Side-chain replacements in a nanobody against a biotin attachment protein

The target is a biotin attachment protein from Actinomycetes, or possibly one domain of it. The site combines strands and loops, with nonpolar side chains lying beside acidic ones and accessible backbone.

Target sequence: MTDVLFPQMSDRPDATGVIVTWFVQSGETVAEDALIAEVALDKVDAEVLAPASGVITLVAAEDQEVPLGSVIATIA

Starting nanobody sequence: QVQLQESGGGLVQPGGSLRLSCAASGSISGLDQMGWYRQPPGKQREWVATIYRSGPTFYADSVKGRFAISRDNAKNTVYLQMNDLKPEDTAVYYCNAIRDDVVSWGQGTQVTVSS

Folding the sequences together gives this model.
């Protein structure tokens, strides 16, 4: 099982961001480096790529404020 | 790489309260964050709450106002106080800890809120 973390988009130690869009659904098979989400902090966007191949499970929802570095999905 | 053990789960009536504990095998003061996730029956794991090393706490919308995460560095333990429990809060609750992007997970504790 590989954890997908919200990317470090800020030097602030207690920063949060949001998942703008999930491009995949829980239960979907993804390839390593596939684009799986767009995330944002303040007015800056970033892409999240799958760190491994496997079946993804989304643990954080779109538009939910989440801590940077927290687990937002798992791939098995 | 810290080892984590959850405890404090059980059966509770709607409207009740439980306090979960997550005991770490070592000092938690050096971890970047600790958090709680839950897996409802037949569903996928979902995020519940996080506490940063510096102290700020964050919650999923579904639990905000009802749950409180806290920690005791002297006891190397993180807590989840769950109030006003609802049947939809029924799940296995997992704690995790993150240091330098390395994630450690506990084994889980069952919380059942019977309607």
């Amino acid at each position: 099982m590989t954890d997908v973390l919200f990317p470090q988009m800020s030097d602030r130690p207690d920063a949060t961001g949001v998942i703008v869009t999930w491009f995949v659904q829980s239960g979907e098979t993804v390839a390593e480096d596939a684009l799986i989400a767009e995330v944002a902090l303040d007015k800056v966007d970033a892409e999240v790529l799958a760190p491994a191949s496997g079946v993804i499970t989304l643990v954080a929802a779109e538009d939910q404020e989440v801590p940077l570095g927290s687990v937002i999905a798992t791939i098995a | 790489q810290v080892q984590l053990q959850e405890s404090g789960g059980g059966l509770v009536q709607p409207g009740g309260s439980l306090r979960l504990s997550c005991a770490a095998s070592g000092s938690i003061s050096g971890l970047d964050q600790m958090g709680w996730y839950r897996q409802p029956p037949g569903k996928q794991r979902e995020w519940v709450a996080t506490i940063y090393r510096s102290g700020p706490t964050f919650y999923a919308d579904s639990v905000k106002g009802r749950f409180a995460i806290s920690r005791d560095n002297a006891k190397n333990t993180v807590y989840l106080q769950m109030n006003d429990l609802k049947p939809e809060d029924t799940a296995v609750y997992y704690c995790n800890a993150i240091r330098d992007d390395v994630v450690s997970w506990g084994q889980g504790t069952q919380v059942t809120v019977s309607s």

Numbering runs sequentially along each chain, without an antibody scheme. All structures and binding outcomes here are computed predictions, not measurements.

At the start, the nanobody's second binding loop, CDR2, lies against the target's Asp14 and Pro67, CDR1 reaches the target's Leu68, and CDR3 covers the target's Asp3, Leu5 and Val71. The framework joins in through the nanobody's Tyr37, Gln44, Trp47 and Trp105. Every replacement is made in the nanobody, and each mutant is compared with the working design, the best so far.

Asparagine in place of Gln33, with alanine in place of Val103, leaves predicted binding about unchanged. In CDR1, the shorter amide loses glutamine's hydrogen bond to the backbone of the target's Leu68. In CDR3, alanine still meets the target's Asp3 but gives up its Leu5 and Val71, and the nanobody's Asp101 also leaves Leu5. These contacts appear dispensable, and the starting sequence remains the working design.

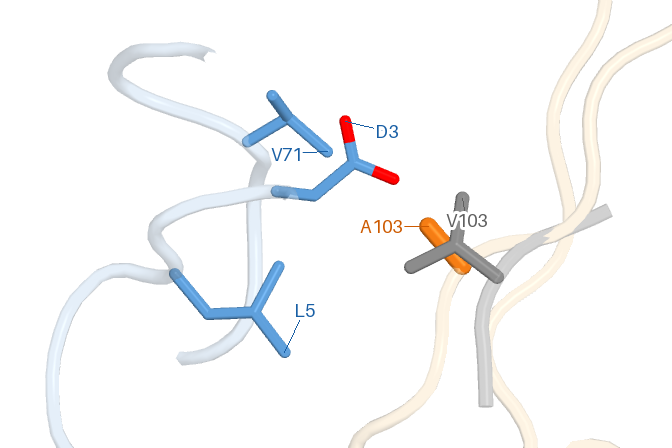
Alanine (orange, new) in place of Val103 (gray, old), with the target's Asp3, Leu5 and Val71 in blue. Each close-up shows one of several predicted models, with close polar atoms joined by dashes; the description keeps to bonds found in a majority of the models.

The mutant with glutamine in place of Phe58 and proline in place of Val103 is predicted to perform far worse than the working design, and has no reliable bound structure. In CDR2, the Phe58 ring rests on the target's Asp14, Thr16 and Pro67. Glutamine removes that flat surface, while proline constrains the CDR3 backbone; either could be responsible.

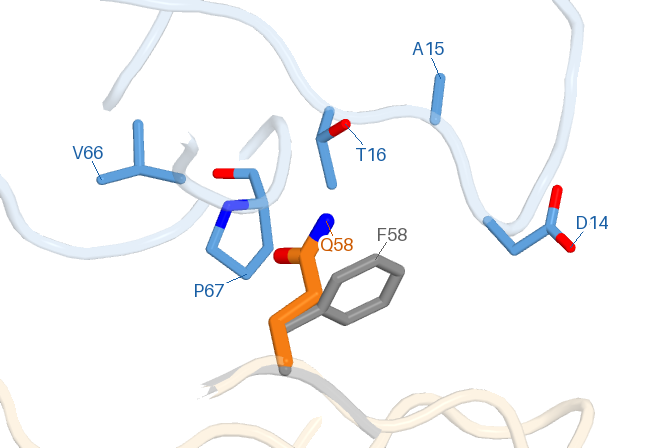
Glutamine in place of Phe58, overlaid on the earlier design's pose, with the target's Asp14, Thr16 and Pro67.

With arginine in place of Thr50, predicted affinity falls sharply. This small CDR2 residue sits against the target's Pro67, and the mutant cannot be placed with confidence. A long, charged side chain probably finds too little room beside the proline ring.

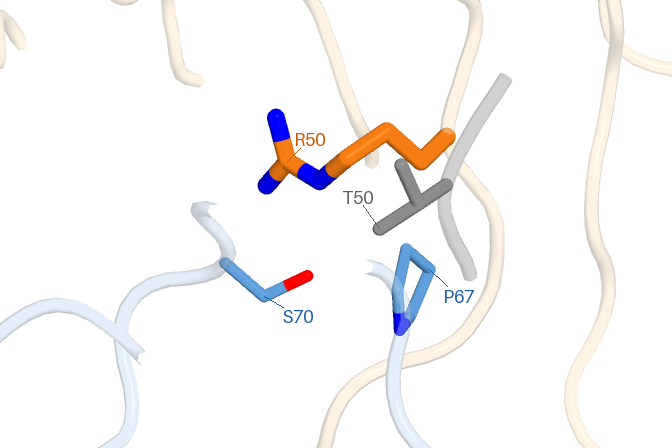
Arginine in place of Thr50, near the target's Pro67 and Ser70.

Tryptophan in place of both Tyr52 and Ile98 greatly weakens predicted binding. Tyr52, in CDR2, contacts the target's Asp14 and Pro67 and hydrogen-bonds to the backbone of its Ala15 and Leu68. Ile98, in CDR3, only grazes the target's Gly69, Ser70 and Val71. No dependable complex emerges, perhaps because one or both bulky rings crowd the interface.

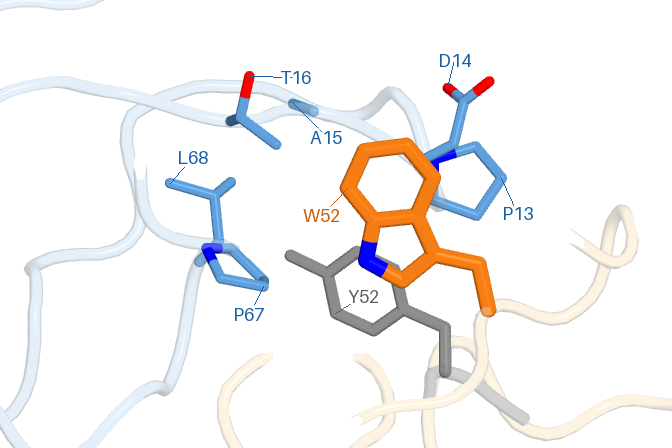
Tryptophan in place of Tyr52, with the target's Asp14, Ala15, Pro67 and Leu68.

The form with leucine in place of Gly55 and glutamate in place of Arg99 performs worse than the working design in the prediction, and its position on the target is uncertain. Neither the CDR2 glycine nor the CDR3 arginine touches the target consistently, so contacts do not explain this. Altered loop shape or added negative charge near an acidic target might.

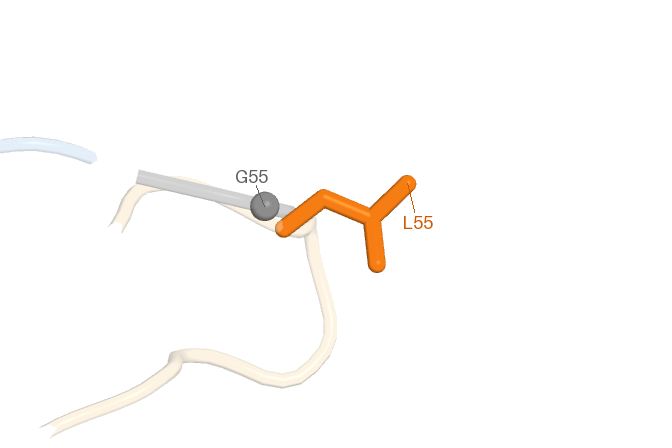
Leucine in place of Gly55, with no target residue close enough to draw.

As a result of methionine in place of Asn96 and asparagine in place of Val103, computed affinity drops steeply. Asn96, at the base of CDR3, just brushes the target's Val71, and methionine is longer. Asparagine at 103 brings a polar amide to where valine meets the target's greasy Leu5 and Val71. Without a trustworthy bound structure, both remain suspects.

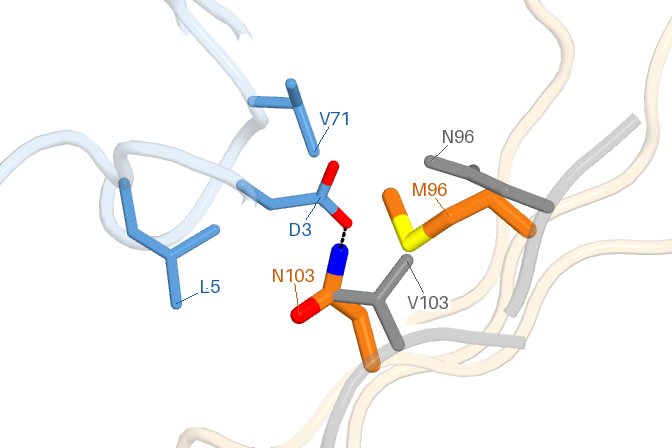
Asparagine in place of Val103 and methionine in place of Asn96, with the target's Asp3, Leu5 and Val71.

Valine in place of Thr50, with arginine in place of Tyr52, leaves modelled binding much as it was. Valine, nearly threonine's shape, keeps the contact with the target's Pro67. Arginine hydrogen-bonds to the backbone of the target's Pro13 and Leu68, plausibly standing in for tyrosine. The nanobody's Ile98 settles against the target's Ser70, while its Gln33 loses the bond to Leu68. Neither replacement is kept.

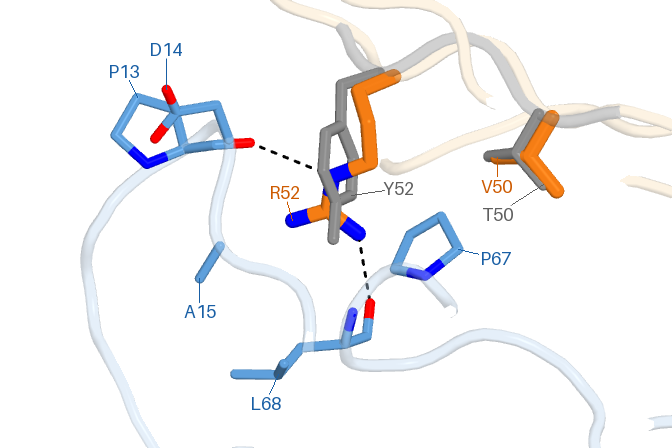
Arginine in place of Tyr52 and valine in place of Thr50, with the target's Pro13, Pro67 and Leu68.

The mutant with leucine in place of Val103 is expected to perform worse than the working design, and no convincing binding arrangement is found. Leucine is nonpolar like valine but reaches farther. Since alanine was tolerated in a pair, the space over the target's Asp3, Leu5 and Val71 seems to limit size.

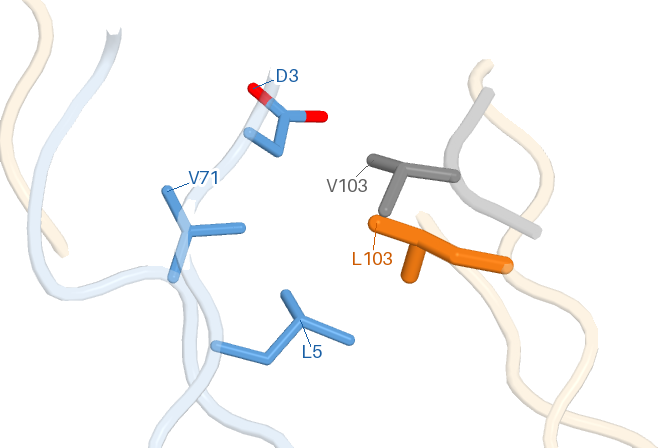
Leucine in place of Val103, facing the target's Asp3, Leu5 and Val71.

With phenylalanine in place of Thr50, predicted affinity decreases greatly, and the complex is poorly defined. Aromatic rings often stack well on proline, but here the target's Pro67 already lies against threonine. Taken with arginine and valine, this points to a tight space.

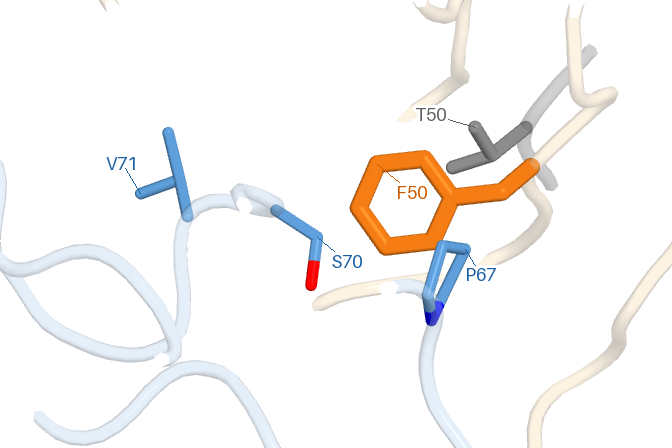
Phenylalanine in place of Thr50, with the target's Pro67, Ser70 and Val71.

Tyrosine in place of Asn96 severely weakens predicted binding, leaving no credible docked structure. Asparagine makes only glancing contact with the target's Val71, yet that need not mean there is a cavity to fill. A large ring may obstruct the target or disturb the base of CDR3.

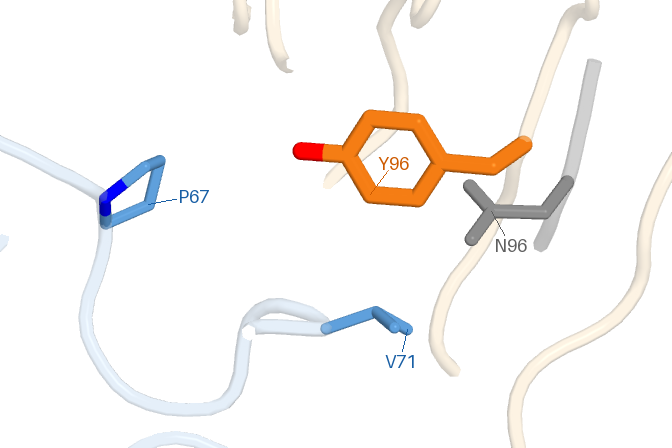
Tyrosine in place of Asn96, near the target's Pro67 and Val71.

The form with leucine in place of Thr50 and tyrosine in place of Phe58 is computed to perform far worse than the working design. Both original residues touch the target's Pro67, and the mutant's placement is unreliable. Leucine fits the pattern of excess bulk at 50, though tyrosine's added hydroxyl could also contribute.

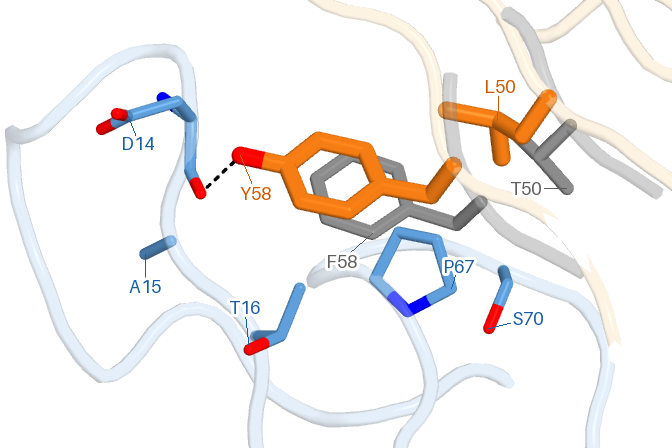
Tyrosine in place of Phe58 and leucine in place of Thr50, with the target's Asp14, Thr16 and Pro67.

With alanine in place of Tyr52 and aspartate in place of Asn96, predicted affinity roughly holds. Alanine retains only the contact with the target's Asp14, and aspartate skims its Val71 as the similarly sized asparagine did. New contacts may compensate: the nanobody's Ser54 hydrogen-bonds to Asp14, and its Arg45 and Ile98 meet the target's Val59 and Ser70, respectively. The working design stays the same.

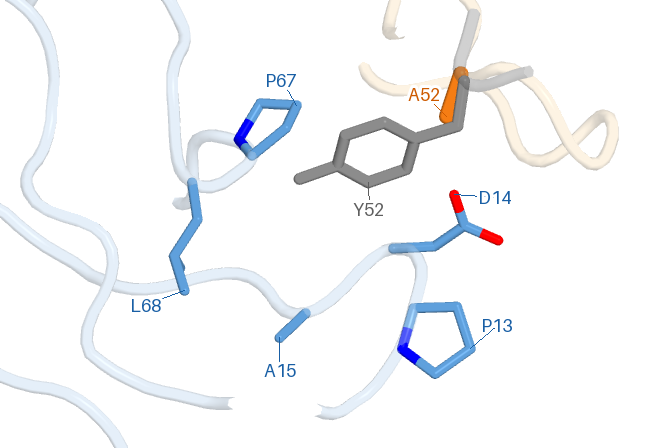
Alanine in place of Tyr52, with the target's Asp14, Ala15, Pro67 and Leu68.

Isoleucine in place of Gln33, with valine in place of Ile98, strengthens predicted binding. Position 33 trades its hydrogen bond to the target's Leu68 for packing on Gly69, whose lack of a side chain allows close approach. Val98 lightly touches the target's Leu5 and Gly69. The nanobody's Gln44 gains hydrogen bonds to the target's Ser26 and Leu58 backbone, while its Tyr52 lets go of Asp14 and Ala15. The credit cannot be divided, and both replacements enter the working design.

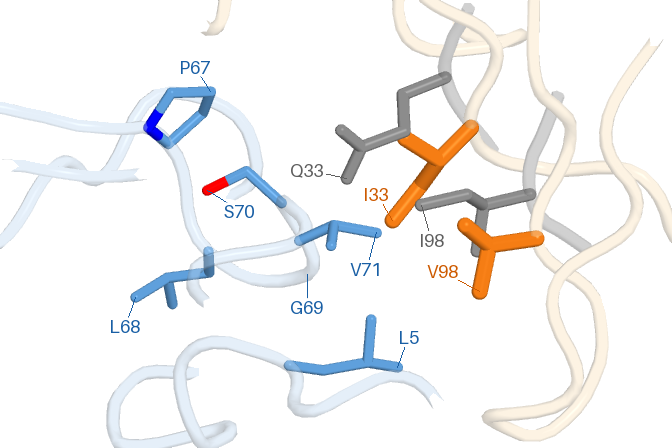
Isoleucine in place of Gln33 and valine in place of Ile98, with the target's Leu5, Leu68 and Gly69.

The mutant with asparagine in place of Phe58 and serine in place of Val98 is predicted to fare far worse than the working design, with no well-supported bound structure. Both replacements exchange nonpolar surface for small polar groups. Losing the ring over the target's Asp14, Thr16 and Pro67 seems the likelier cause, given how little Val98 touches, but the pair cannot settle it.

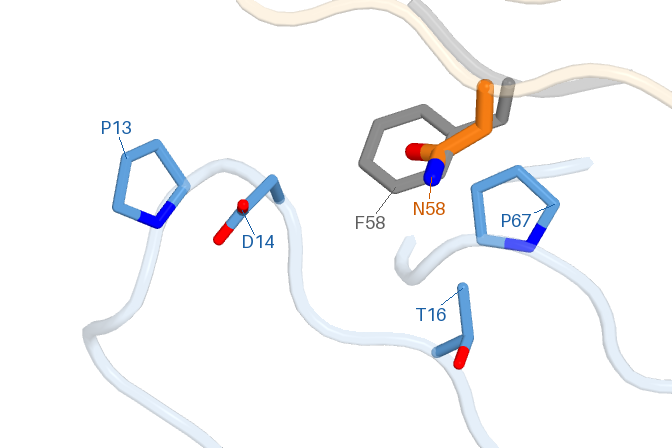
Asparagine in place of Phe58, with the target's Asp14, Thr16 and Pro67.

As a result of leucine in place of Ile33, computed affinity increases. Leucine lies on the target's Gly69 just as isoleucine does, and the nanobody's Tyr52 regains its hydrogen bond to the backbone of the target's Ala15. Branching one carbon farther from the backbone may let the neighboring loops seat better. Leu33 joins the working design.

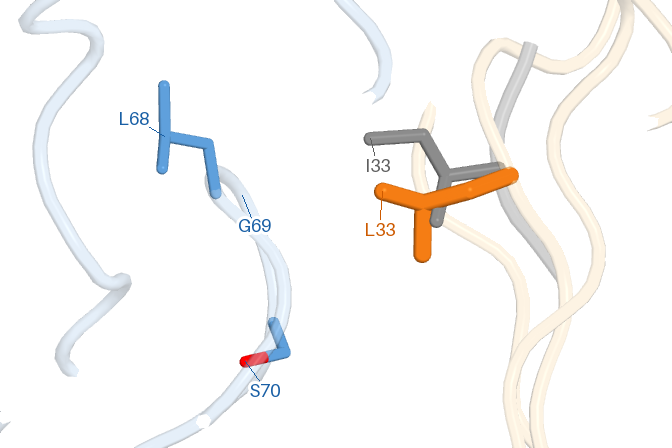
Leucine in place of Ile33, beside the target's Leu68, Gly69 and Ser70.

Arginine in place of Tyr52, with serine in place of Phe58, greatly weakens modelled binding. Arginine hydrogen-bonds to the backbone of the target's Pro13, Ala15 and Leu68 and touches Asp14, but lacks tyrosine's contact with Pro67. Serine reaches only Pro67, leaving Asp14 and Thr16 without the ring. The nanobody's Trp47 shifts from Pro67 toward the target's Val59 and Gln64, and its Val103 leaves Leu5. Because arginine was tolerated earlier, suspicion falls on the loss of phenylalanine.

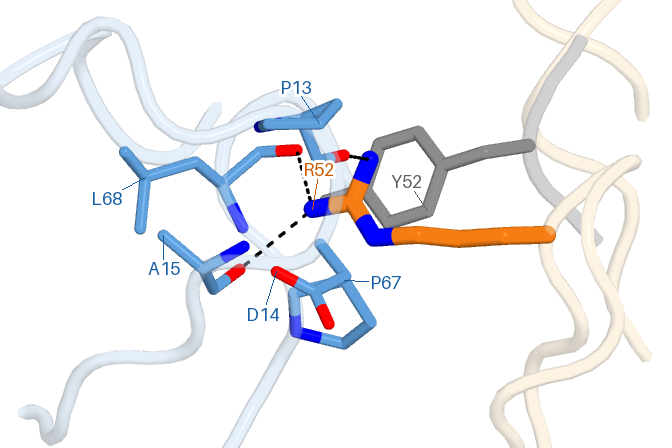
Arginine in place of Tyr52, with the target's Pro13, Asp14, Ala15 and Leu68.

The form with serine in place of Pro56 is predicted to perform better than the working design. In CDR2, proline simply rests against the target's Asp14; serine keeps that contact and adds a hydrogen bond, its hydroxyl being a natural partner for a carboxylate. The nanobody's Ser54 now bonds to Asp14 too, and its Phe58 moves from the target's Pro67 to Ala15. The polar pairing probably explains the gain, and Ser56 is kept.

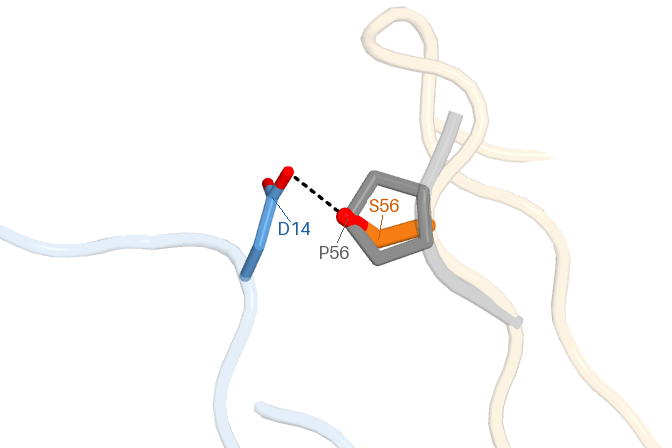
Serine in place of Pro56, next to the target's Asp14.

The best design overall carries Leu33, Ser56 and Val98. It is predicted to bind far better than the starting nanobody, with a confidently modelled interface.

Final sequence: QVQLQESGGGLVQPGGSLRLSCAASGSISGLDLMGWYRQPPGKQREWVATIYRSGSTFYADSVKGRFAISRDNAKNTVYLQMNDLKPEDTAVYYCNAVRDDVVSWGQGTQVTVSS

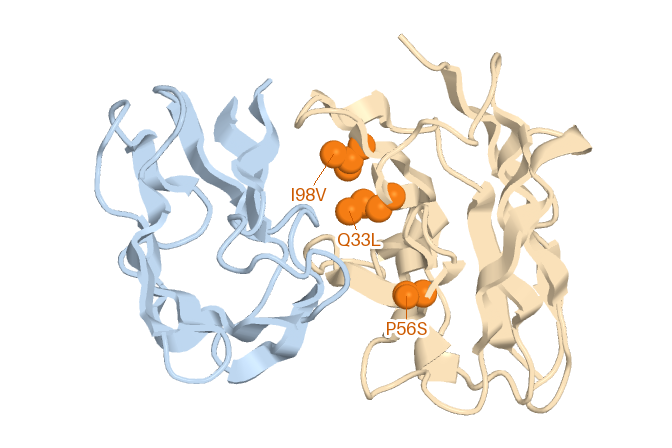
The final complex, with the target pale blue, the nanobody pale orange and side chains that differ from the start as orange spheres.

For this target, the predictions favor leucine at nanobody position 33 against the target's Gly69, and serines at 54 and 56 donating hydrogen bonds to its Asp14. Phenylalanine at 58 is worth keeping: every mutant lacking it does far worse, although each carries a second replacement. Tyr52 bonds to the target's backbone at Pro13, Ala15 and Leu68, yet arginine and alanine are each tolerated there in one pairing. The framework's contacts go untested, with Tyr37 and Trp105 on the target's Val71, Trp47 on its Val66 and Pro67, and Gln44 bonded to its Ser26.

Elsewhere the predictions favor compact side chains: threonine or valine at 50 against the target's Pro67, asparagine or aspartate at 96 near its Val71, valine at 98, and valine or possibly alanine at 103 by its Asp3 and Leu5. The clearest thing to avoid is added bulk at 50, 96 and 103, where single enlargements each lower predicted affinity.